Student: A tyrosine lies among the strands of this binding site, with other aromatic rings and several arginines for company. The target is a putative beta-lactamase-inhibitor-like PepSY-like domain-containing protein from Brachyspira: MTNSLNLFIKITPSQLPENIRRFIASNYSKAKIVYIDKVKDQYEIKLSNGTYINFDKNGAWNYISSDDKLSENILPKTIASKIKNIMKKYNNAYVFEISKRIEFYRIRLTNSLEICIKNNGQLIIA

The starting design is a helical minibinder of 64 residues: MLSPEEIAEFYEALKEELGEEKARKIASYASLDKEAVEALKEQGITMQEMKVLYRRFDRIERAR

Modelled complex:
């Protein structure tokens, strides 16, 4: 038995749920889809601008990373605002990864810091 | 802490993206705590390669 119980299937853009296609067209209009992996009930997408973005079965994103600085435009205003204030302290670092979990967002910076922010904007103190 | 099955999945994904040598270095760590990450950077794993590692690790955590 392999440990790859989460087998993936390459799919074409036309096989994406419509709400996912619309999300990408609205937020990443200048990028093209390089590939799509369907893994269980998740869609893992690579875009031509160096963005990786994952969606759940309902079409909600839950993971994003980039080769470059991430745009915070897909985040709720409260979370984006909090990140902007935090980043004032780190002029040589940027956010490259955001993972949405059930109760919080996990954010990774290029200076190796990890910041967790609850859905209500409260920082989680480790 | 990754299980043996998770380590194997992580290694195969990293081998595909980074090549066998780097995949072995990274997969030898059972966790990606701050100390492990700093050690990998000292061993010449670039920031862009670390981004691959973080992305694949996040997927494993989500699959639990």
């Amino acid at each position: 038995m392999t440990n790859s119980l989460n087998l993936f299937i390459k799919i074409t853009p036309s096989q994406l749920p419509e709400n996912i296609r619309r999300f990408i067209a609205s937020n990443y209009s200048k990028a093209k889809i390089v590939y799509i992996d369907k893994v269980k009930d998740q869609y893992e997408i690579k875009l031509s601008n160096g963005t990786y973005i994952n969606f759940d079965k309902n079409g909600a994103w839950n993971y994003i990373s980039s080769d470059d600085k991430l745009s915070e435009n897909i985040l709720p205003k409260t979370i984006a605002s909090k990140i902007k204030n935090i980043m004032k302290k780190y002029n040589n670092a940027y956010v490259f990864e955001i993972s949405k979990r059930i109760e919080f967002y996990r954010i990774r910076l290029t200076n190796s810091l990890e910041i967790c922010i609850k859905n209500n904007g409260q920082l989680i103190i480790a | 802490m990754l299980s043996p099955e998770e380590i194997a999945e992580f290694y195969e994904a990293l081998k595909e993206e980074l090549g066998e040598e780097k995949a072995r270095k990274i997969a030898s760590y059972a966790s990606l705590d701050k100390e492990a990450v700093e050690a990998l950077k000292e061993q010449g794993i670039t920031m862009q390669e670390m981004k691959v590692l973080y992305r694949r690790f996040d997927r494993i955590e989500r699959a639990r």

How do they meet?

Tutor: Mainly through the binder's fourth helix, whose R55, D58 and R62 gather around that tyrosine, target Y63. All the structures and binding effects here come from computation, not measurement.

Student: The first step changes E to K at position 5, which grazes target N3 from helix 1, and R to M at position 55, which rests against target Y52 and Y63. Does that compromise binding?

Tutor: Yes, predicted binding is far weaker, so the start remains our working design. No reliable pose emerges. Losing arginine's fit against the tyrosines is a plausible cause, but the two mutations aren't separated.

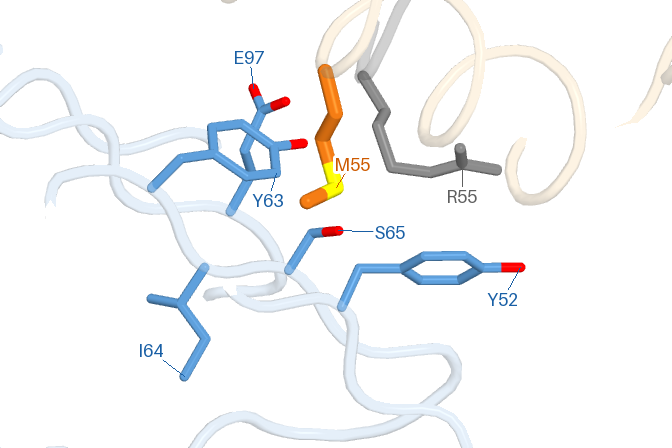
R to M at position 55, overlaid on the earlier pose near target Y52 and Y63, with the old side chain gray, the new one orange and target residues blue. Here and below, any dashes link polar atoms that lie close in one sampled model; the text goes by what most predictions agree on, which may be fewer bonds.

Student: Binder R59 forms a salt bridge with target E44. With R to V at position 59, would you expect a stronger or weaker binder?

Tutor: Neither; the prediction is comparable, and R59 stays. Valine lies against target F8 and V39, and helix 1 gains contacts, perhaps offsetting the loss of that bridge and of links to target Y94 and R106.

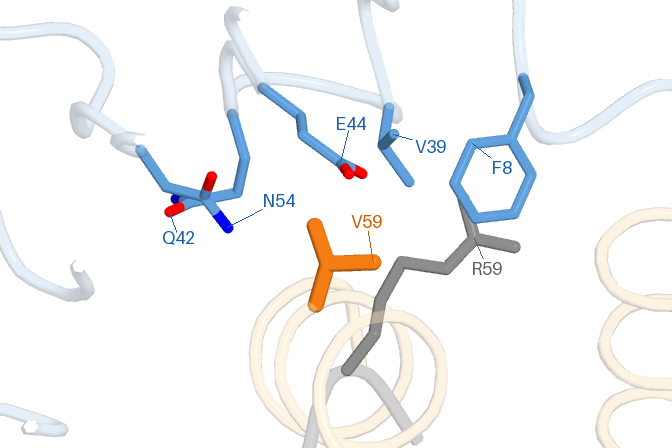
R to V at position 59, near target F8, V39 and E44.

Student: Binder A63, late in helix 4, only brushes target K40. Does A to L at position 63 make it bind more tightly?

Tutor: Yes, it is predicted to, and this becomes the working design. Leucine reaches target V39 while its backbone hydrogen-bonds to K40. The longer side chain probably covers nonpolar surface that alanine cannot reach.

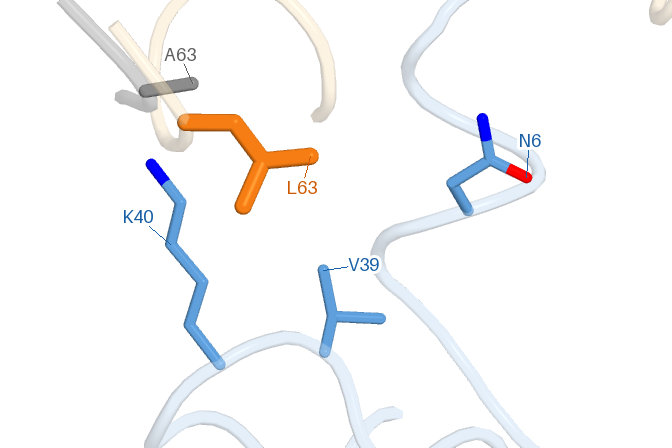
A to L at position 63, near target N6, V39 and K40.

Student: Binder Y54 sits against target F96 and R108. What consequence does Y to L at position 54 have?

Tutor: Modelled binding becomes much weaker, with no dependable pose, so Y54 stays. A flat ring suits both a phenyl group and an arginine, and branched leucine probably cannot reproduce that fit.

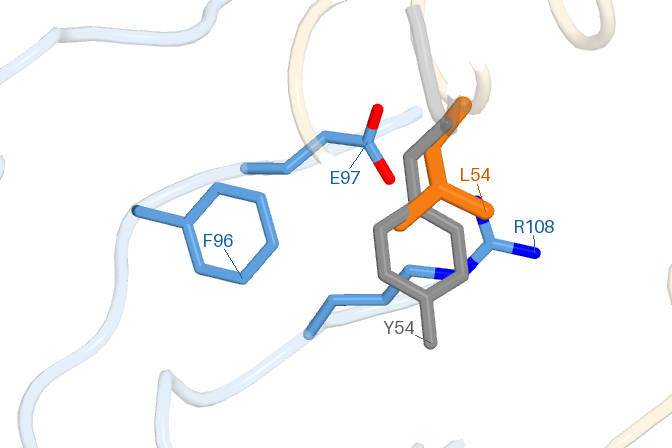
Y to L at position 54, beside target F96 and R108.

Student: Binder D58 touches target Y63, hydrogen-bonds to S99 and forms salt bridges with R101 and R106, though it lies near the negative E97. Could D to I at position 58 boost affinity?

Tutor: No, computed affinity falls sharply, and we keep D58. The variant has no trustworthy placement. Isoleucine would remove any repulsion from target E97, but the hydrogen bond and charge pairing apparently matter far more.

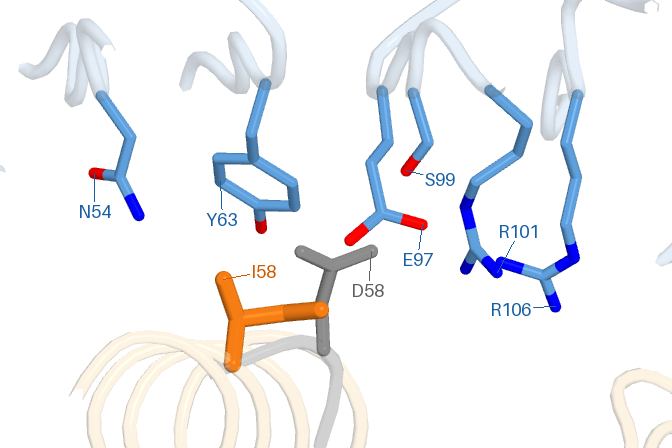
D to I at position 58, among target Y63, S99, R101 and R106.

Student: Binder K51 hydrogen-bonds to target Y94 and the backbone of D67, and leans on F96. Suppose we change K to T at position 51. What happens?

Tutor: Binding is expected to weaken greatly, so K51 remains. The pose is uncertain, but threonine is presumably too short to span the ring and reach those polar partners.

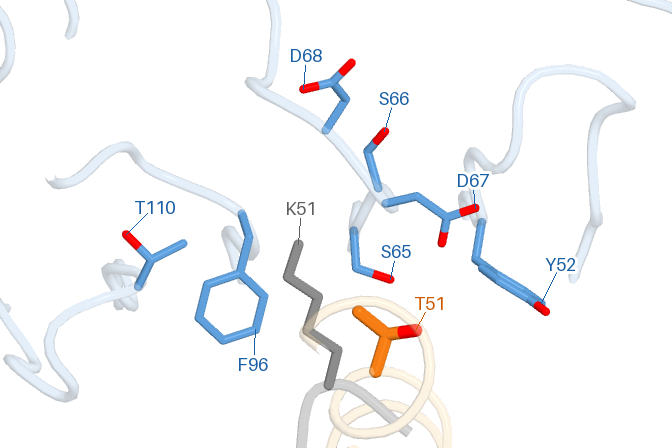
K to T at position 51, near target D67 and F96.

Student: Binder E61 also pairs with target R101 and R106. Does E to L at position 61 compromise binding?

Tutor: No, it roughly matches the working design in the prediction, and isn't adopted. Leucine finds no lasting contact, and binder D58 loses its hydrogen bond to target S99. Perhaps D58 satisfies the arginines well enough alone.

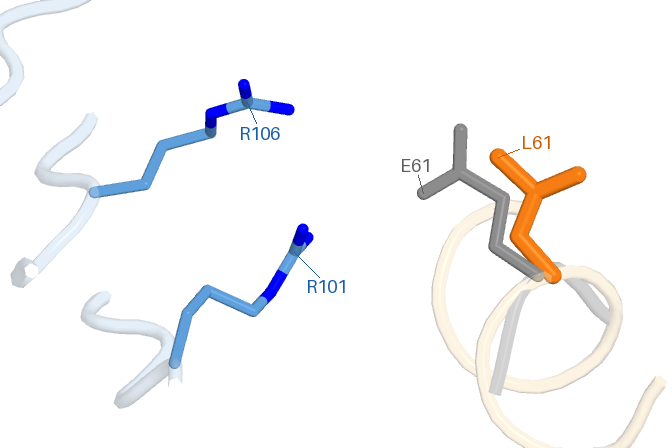
E to L at position 61, beside target R101 and R106.

Student: Take Y to W at position 54 with R to F at position 55. The tyrosine contacts target F96 and R108; the arginine lies against Y52 and Y63, and now hydrogen-bonds to Y52. Stronger or weaker?

Tutor: Far weaker, as modelled, and neither is kept. No clear pose forms. Tryptophan may be too bulky, or phenylalanine may lack needed polar chemistry; this step can't distinguish them.

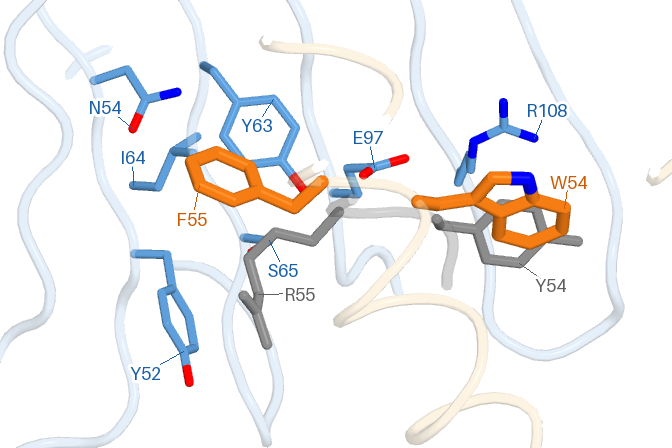
Y to W at position 54 and R to F at position 55, overlaid on the earlier pose near target Y52, Y63 and R108.

Student: Binder R56 is on helix 4 but has no persistent target contact. Does R to I at position 56 give tighter binding?

Tutor: Yes, computed binding is tighter, and the working design takes it. Isoleucine makes no steady contact either. Elsewhere, binder E38 gains a hydrogen bond to target S112, while binder K34 approaches the like-charged R106 and R108. The benefit may be indirect; these contacts don't clearly explain it.

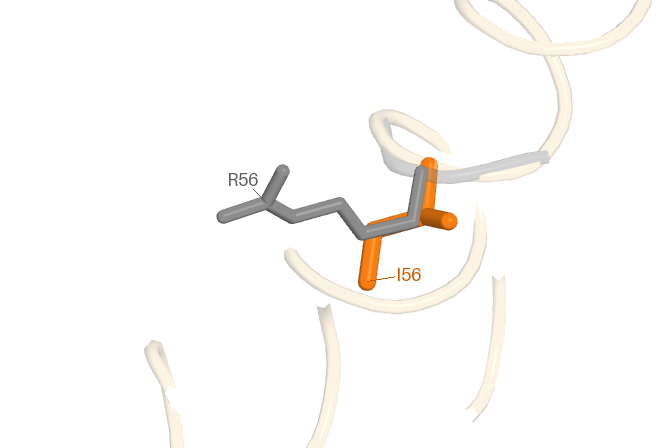
R to I at position 56, with no target residue close enough to draw.

Student: Binder K41, on helix 3, hydrogen-bonds to target S112. What does K to S at position 41 do?

Tutor: Predicted binding becomes weaker, so K41 stays. Serine loses that contact, binder E38 loses its bond to S112, and binder M50 leaves target F96 and T110. Lysine's reach may help seat this whole edge.

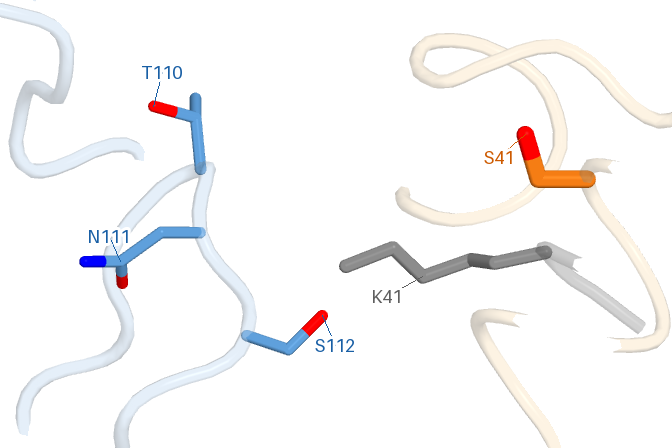
K to S at position 41, near target T110 and S112.

Student: Binder S3 sits in a loop without a regular partner on the target. Could S to T at position 3 boost binding?

Tutor: No, binding is expected to stay level, and the working design is unchanged. Threonine likewise finds no partner, as seems natural for a conservative swap away from the interface.

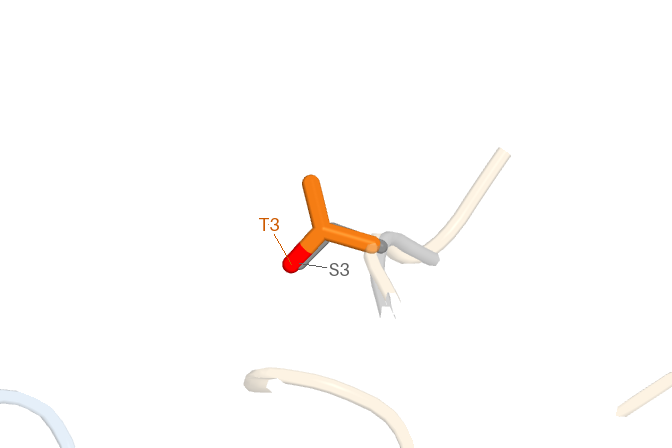
S to T at position 3, with no target residue in drawing range.

Student: Suppose we introduce K to Y at position 51, replacing the lysine that reaches target D67, Y94 and F96. What would happen?

Tutor: Modelled binding drops steeply, without a convincing pose, and lysine stays. Since both small threonine and large tyrosine fare badly, the position probably needs a flexible chain with a charged, hydrogen-donating tip.

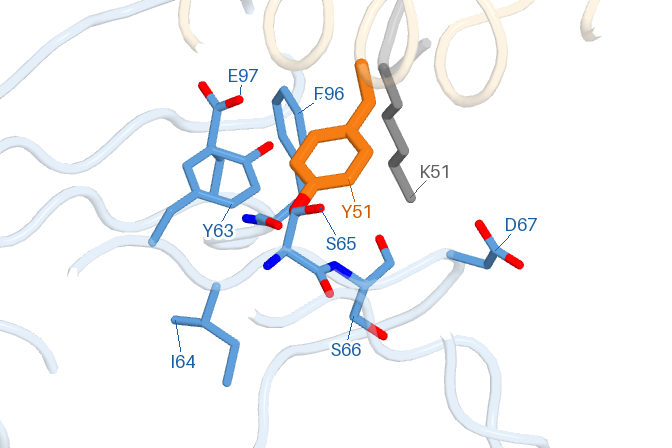
K to Y at position 51, overlaid on the earlier pose near target D67 and F96.

Student: This step pairs R to L at position 55 with D to A at position 58. The arginine engages target Y52 and Y63, the aspartate Y63, S99, R101 and R106. Is binding compromised?

Tutor: Yes, severely in the prediction, so both are discarded. The binder can't be placed reliably. Losing the aspartate might suffice, given the isoleucine result there, but leucine's share is unknown.

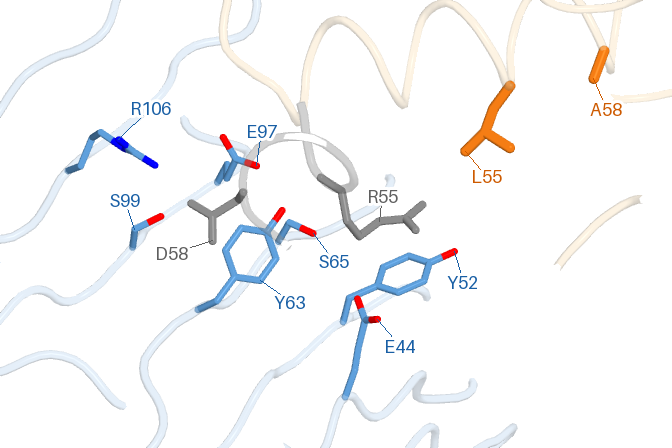
R to L at position 55 and D to A at position 58, overlaid on the earlier pose near target Y52, Y63, S99 and R106.

Student: Binder E5 now rests on target L5. Would E to D at position 5 make a stronger or weaker binder?

Tutor: Neither; computed binding is comparable, and E5 stays. Aspartate still touches target L5, suggesting that length matters little here.

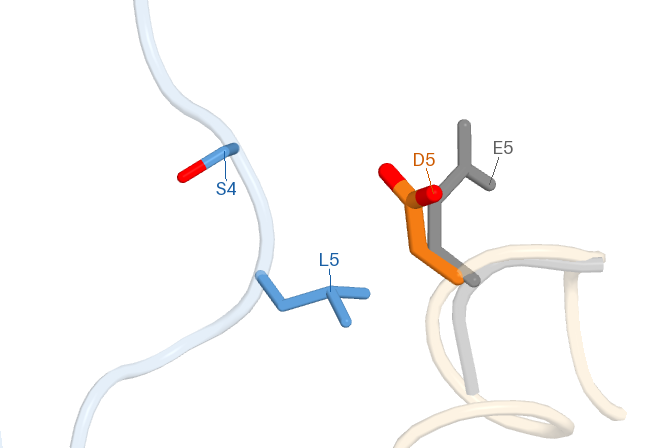
E to D at position 5, beside target S4 and L5.

Student: Does E to V at position 61, replacing the glutamate paired with target R101 and R106, tighten binding?

Tutor: No, predicted binding is essentially unchanged, so we retain E61. Valine, like leucine, has no stable target contact. Both results suggest that this glutamate's salt bridges are dispensable.

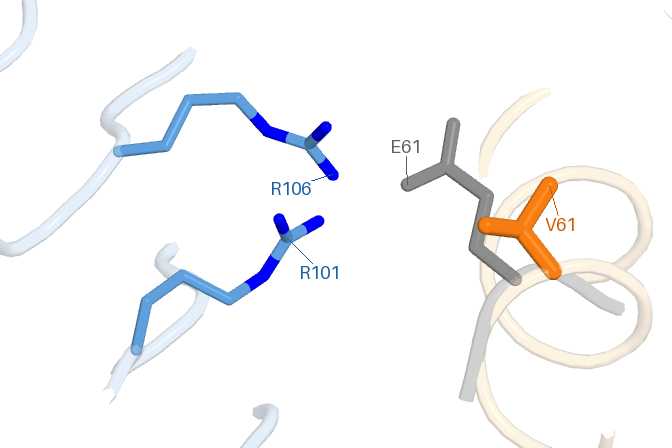
E to V at position 61, beside target R101 and R106.

Student: What follows from M to P at position 47 with L to A at position 63? The methionine touches target T110; the leucine contacts N6 and V39 and bonds through its backbone to K40.

Tutor: Binding is modelled as weaker, and neither is carried forward. Proline makes no lasting contact, alanine only skims target K40, and binder E38 loses its bond to target S112. Proline may disturb helix 4, while alanine undoes an earlier gain, so either could contribute.

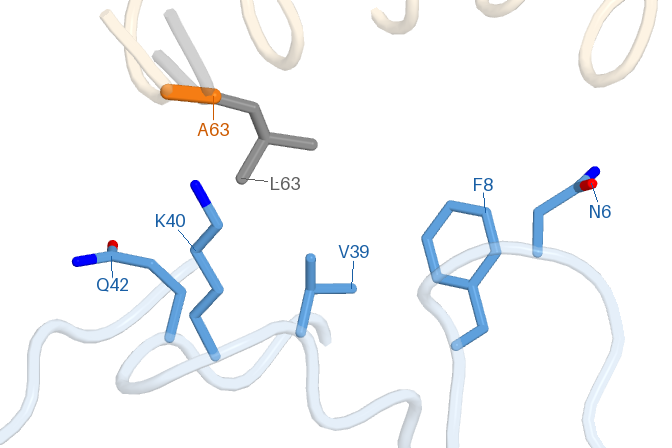
L to A at position 63, near target N6, V39 and K40.

Student: Could E to M at position 5, where glutamate meets target L5, raise affinity?

Tutor: No, expected affinity stays level, and the working design stands. Methionine just grazes target N3, so neither the negative charge nor the L5 contact seems important.

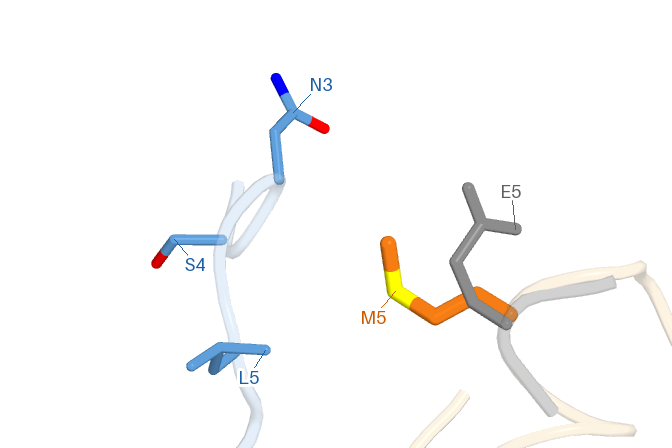
E to M at position 5, near target N3 and L5.

Student: Suppose we combine R to P at position 59 with R to M at position 62. The former arginine pairs with target E44, and the latter lies against N54 and Y63. What happens?

Tutor: Predicted binding weakens drastically, with no settled pose, and both arginines stay. Valine is tolerated at 59, so the lost salt bridge is an unlikely explanation alone. Proline may break the helix, or R62 may be needed, or both.

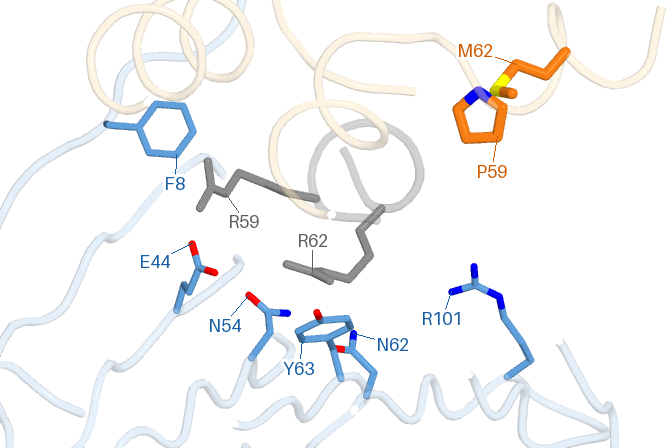
R to P at position 59 and R to M at position 62, overlaid on the earlier pose near target E44, N54 and Y63.

Student: Neither L53 nor F57 on helix 4 keeps contact with the target. Does L to A at position 53 with F to K at position 57 compromise binding?

Tutor: No, it's a predicted improvement, and both join the working design. Neither new residue holds a target contact. Binder K34 no longer sits near target R106 and R108, which might ease repulsion, but that also happens with valine at 61 without benefit. The cause is unclear, and neither mutation can take sole credit.

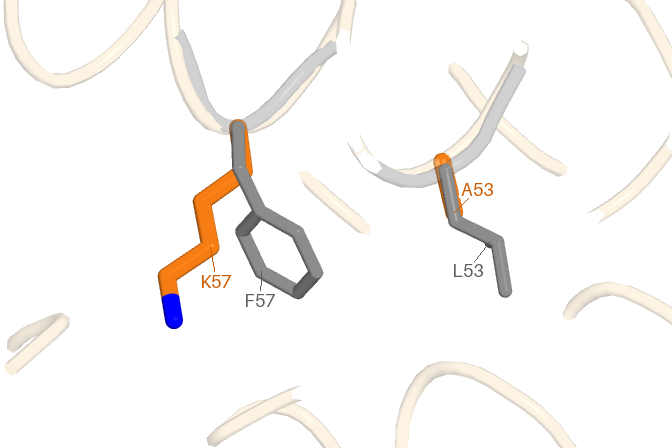
L to A at position 53 and F to K at position 57, with no target residue near enough to show.

Student: Which design ranks best overall?

Tutor: That one, carrying A53, I56, K57 and L63. Its predicted binding is far better than the start's, and its interface is modelled with confidence: MLSPEEIAEFYEALKEELGEEKARKIASYASLDKEAVEALKEQGITMQEMKVAYRIKDRIERLR

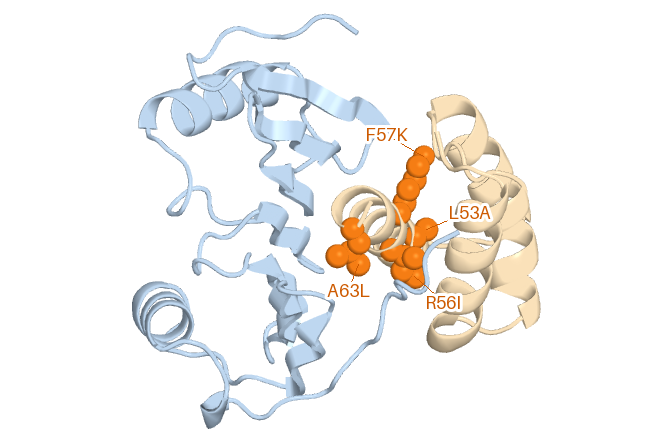
The final complex, with the target pale blue, the binder pale orange and side chains that differ from the start as orange spheres.

Student: So what does this target want from a binder?

Tutor: The predictions favor a helix presenting K51, Y54 and D58 to the target's strands. That means a long, positive hydrogen-bond donor for target D67 and Y94, an aromatic ring for F96 and R108, and a carboxylate for S99, R101 and R106. At the edges, they favor binder K41 reaching target S112 and a larger nonpolar residue, leucine, at 63 against target V39. Keeping binder M47, R55 and R62 looks prudent, though that evidence comes only from paired mutations.

They also prefer isoleucine at 56, and alanine at 53 together with lysine at 57, so positions without direct contacts deserve attention. Binder positions 3, 5, 59 and 61 tolerate the single swaps tried. What they discourage is replacing K51, Y54 or D58, shortening the side chain at 41 and, less certainly, putting proline into the binding helix.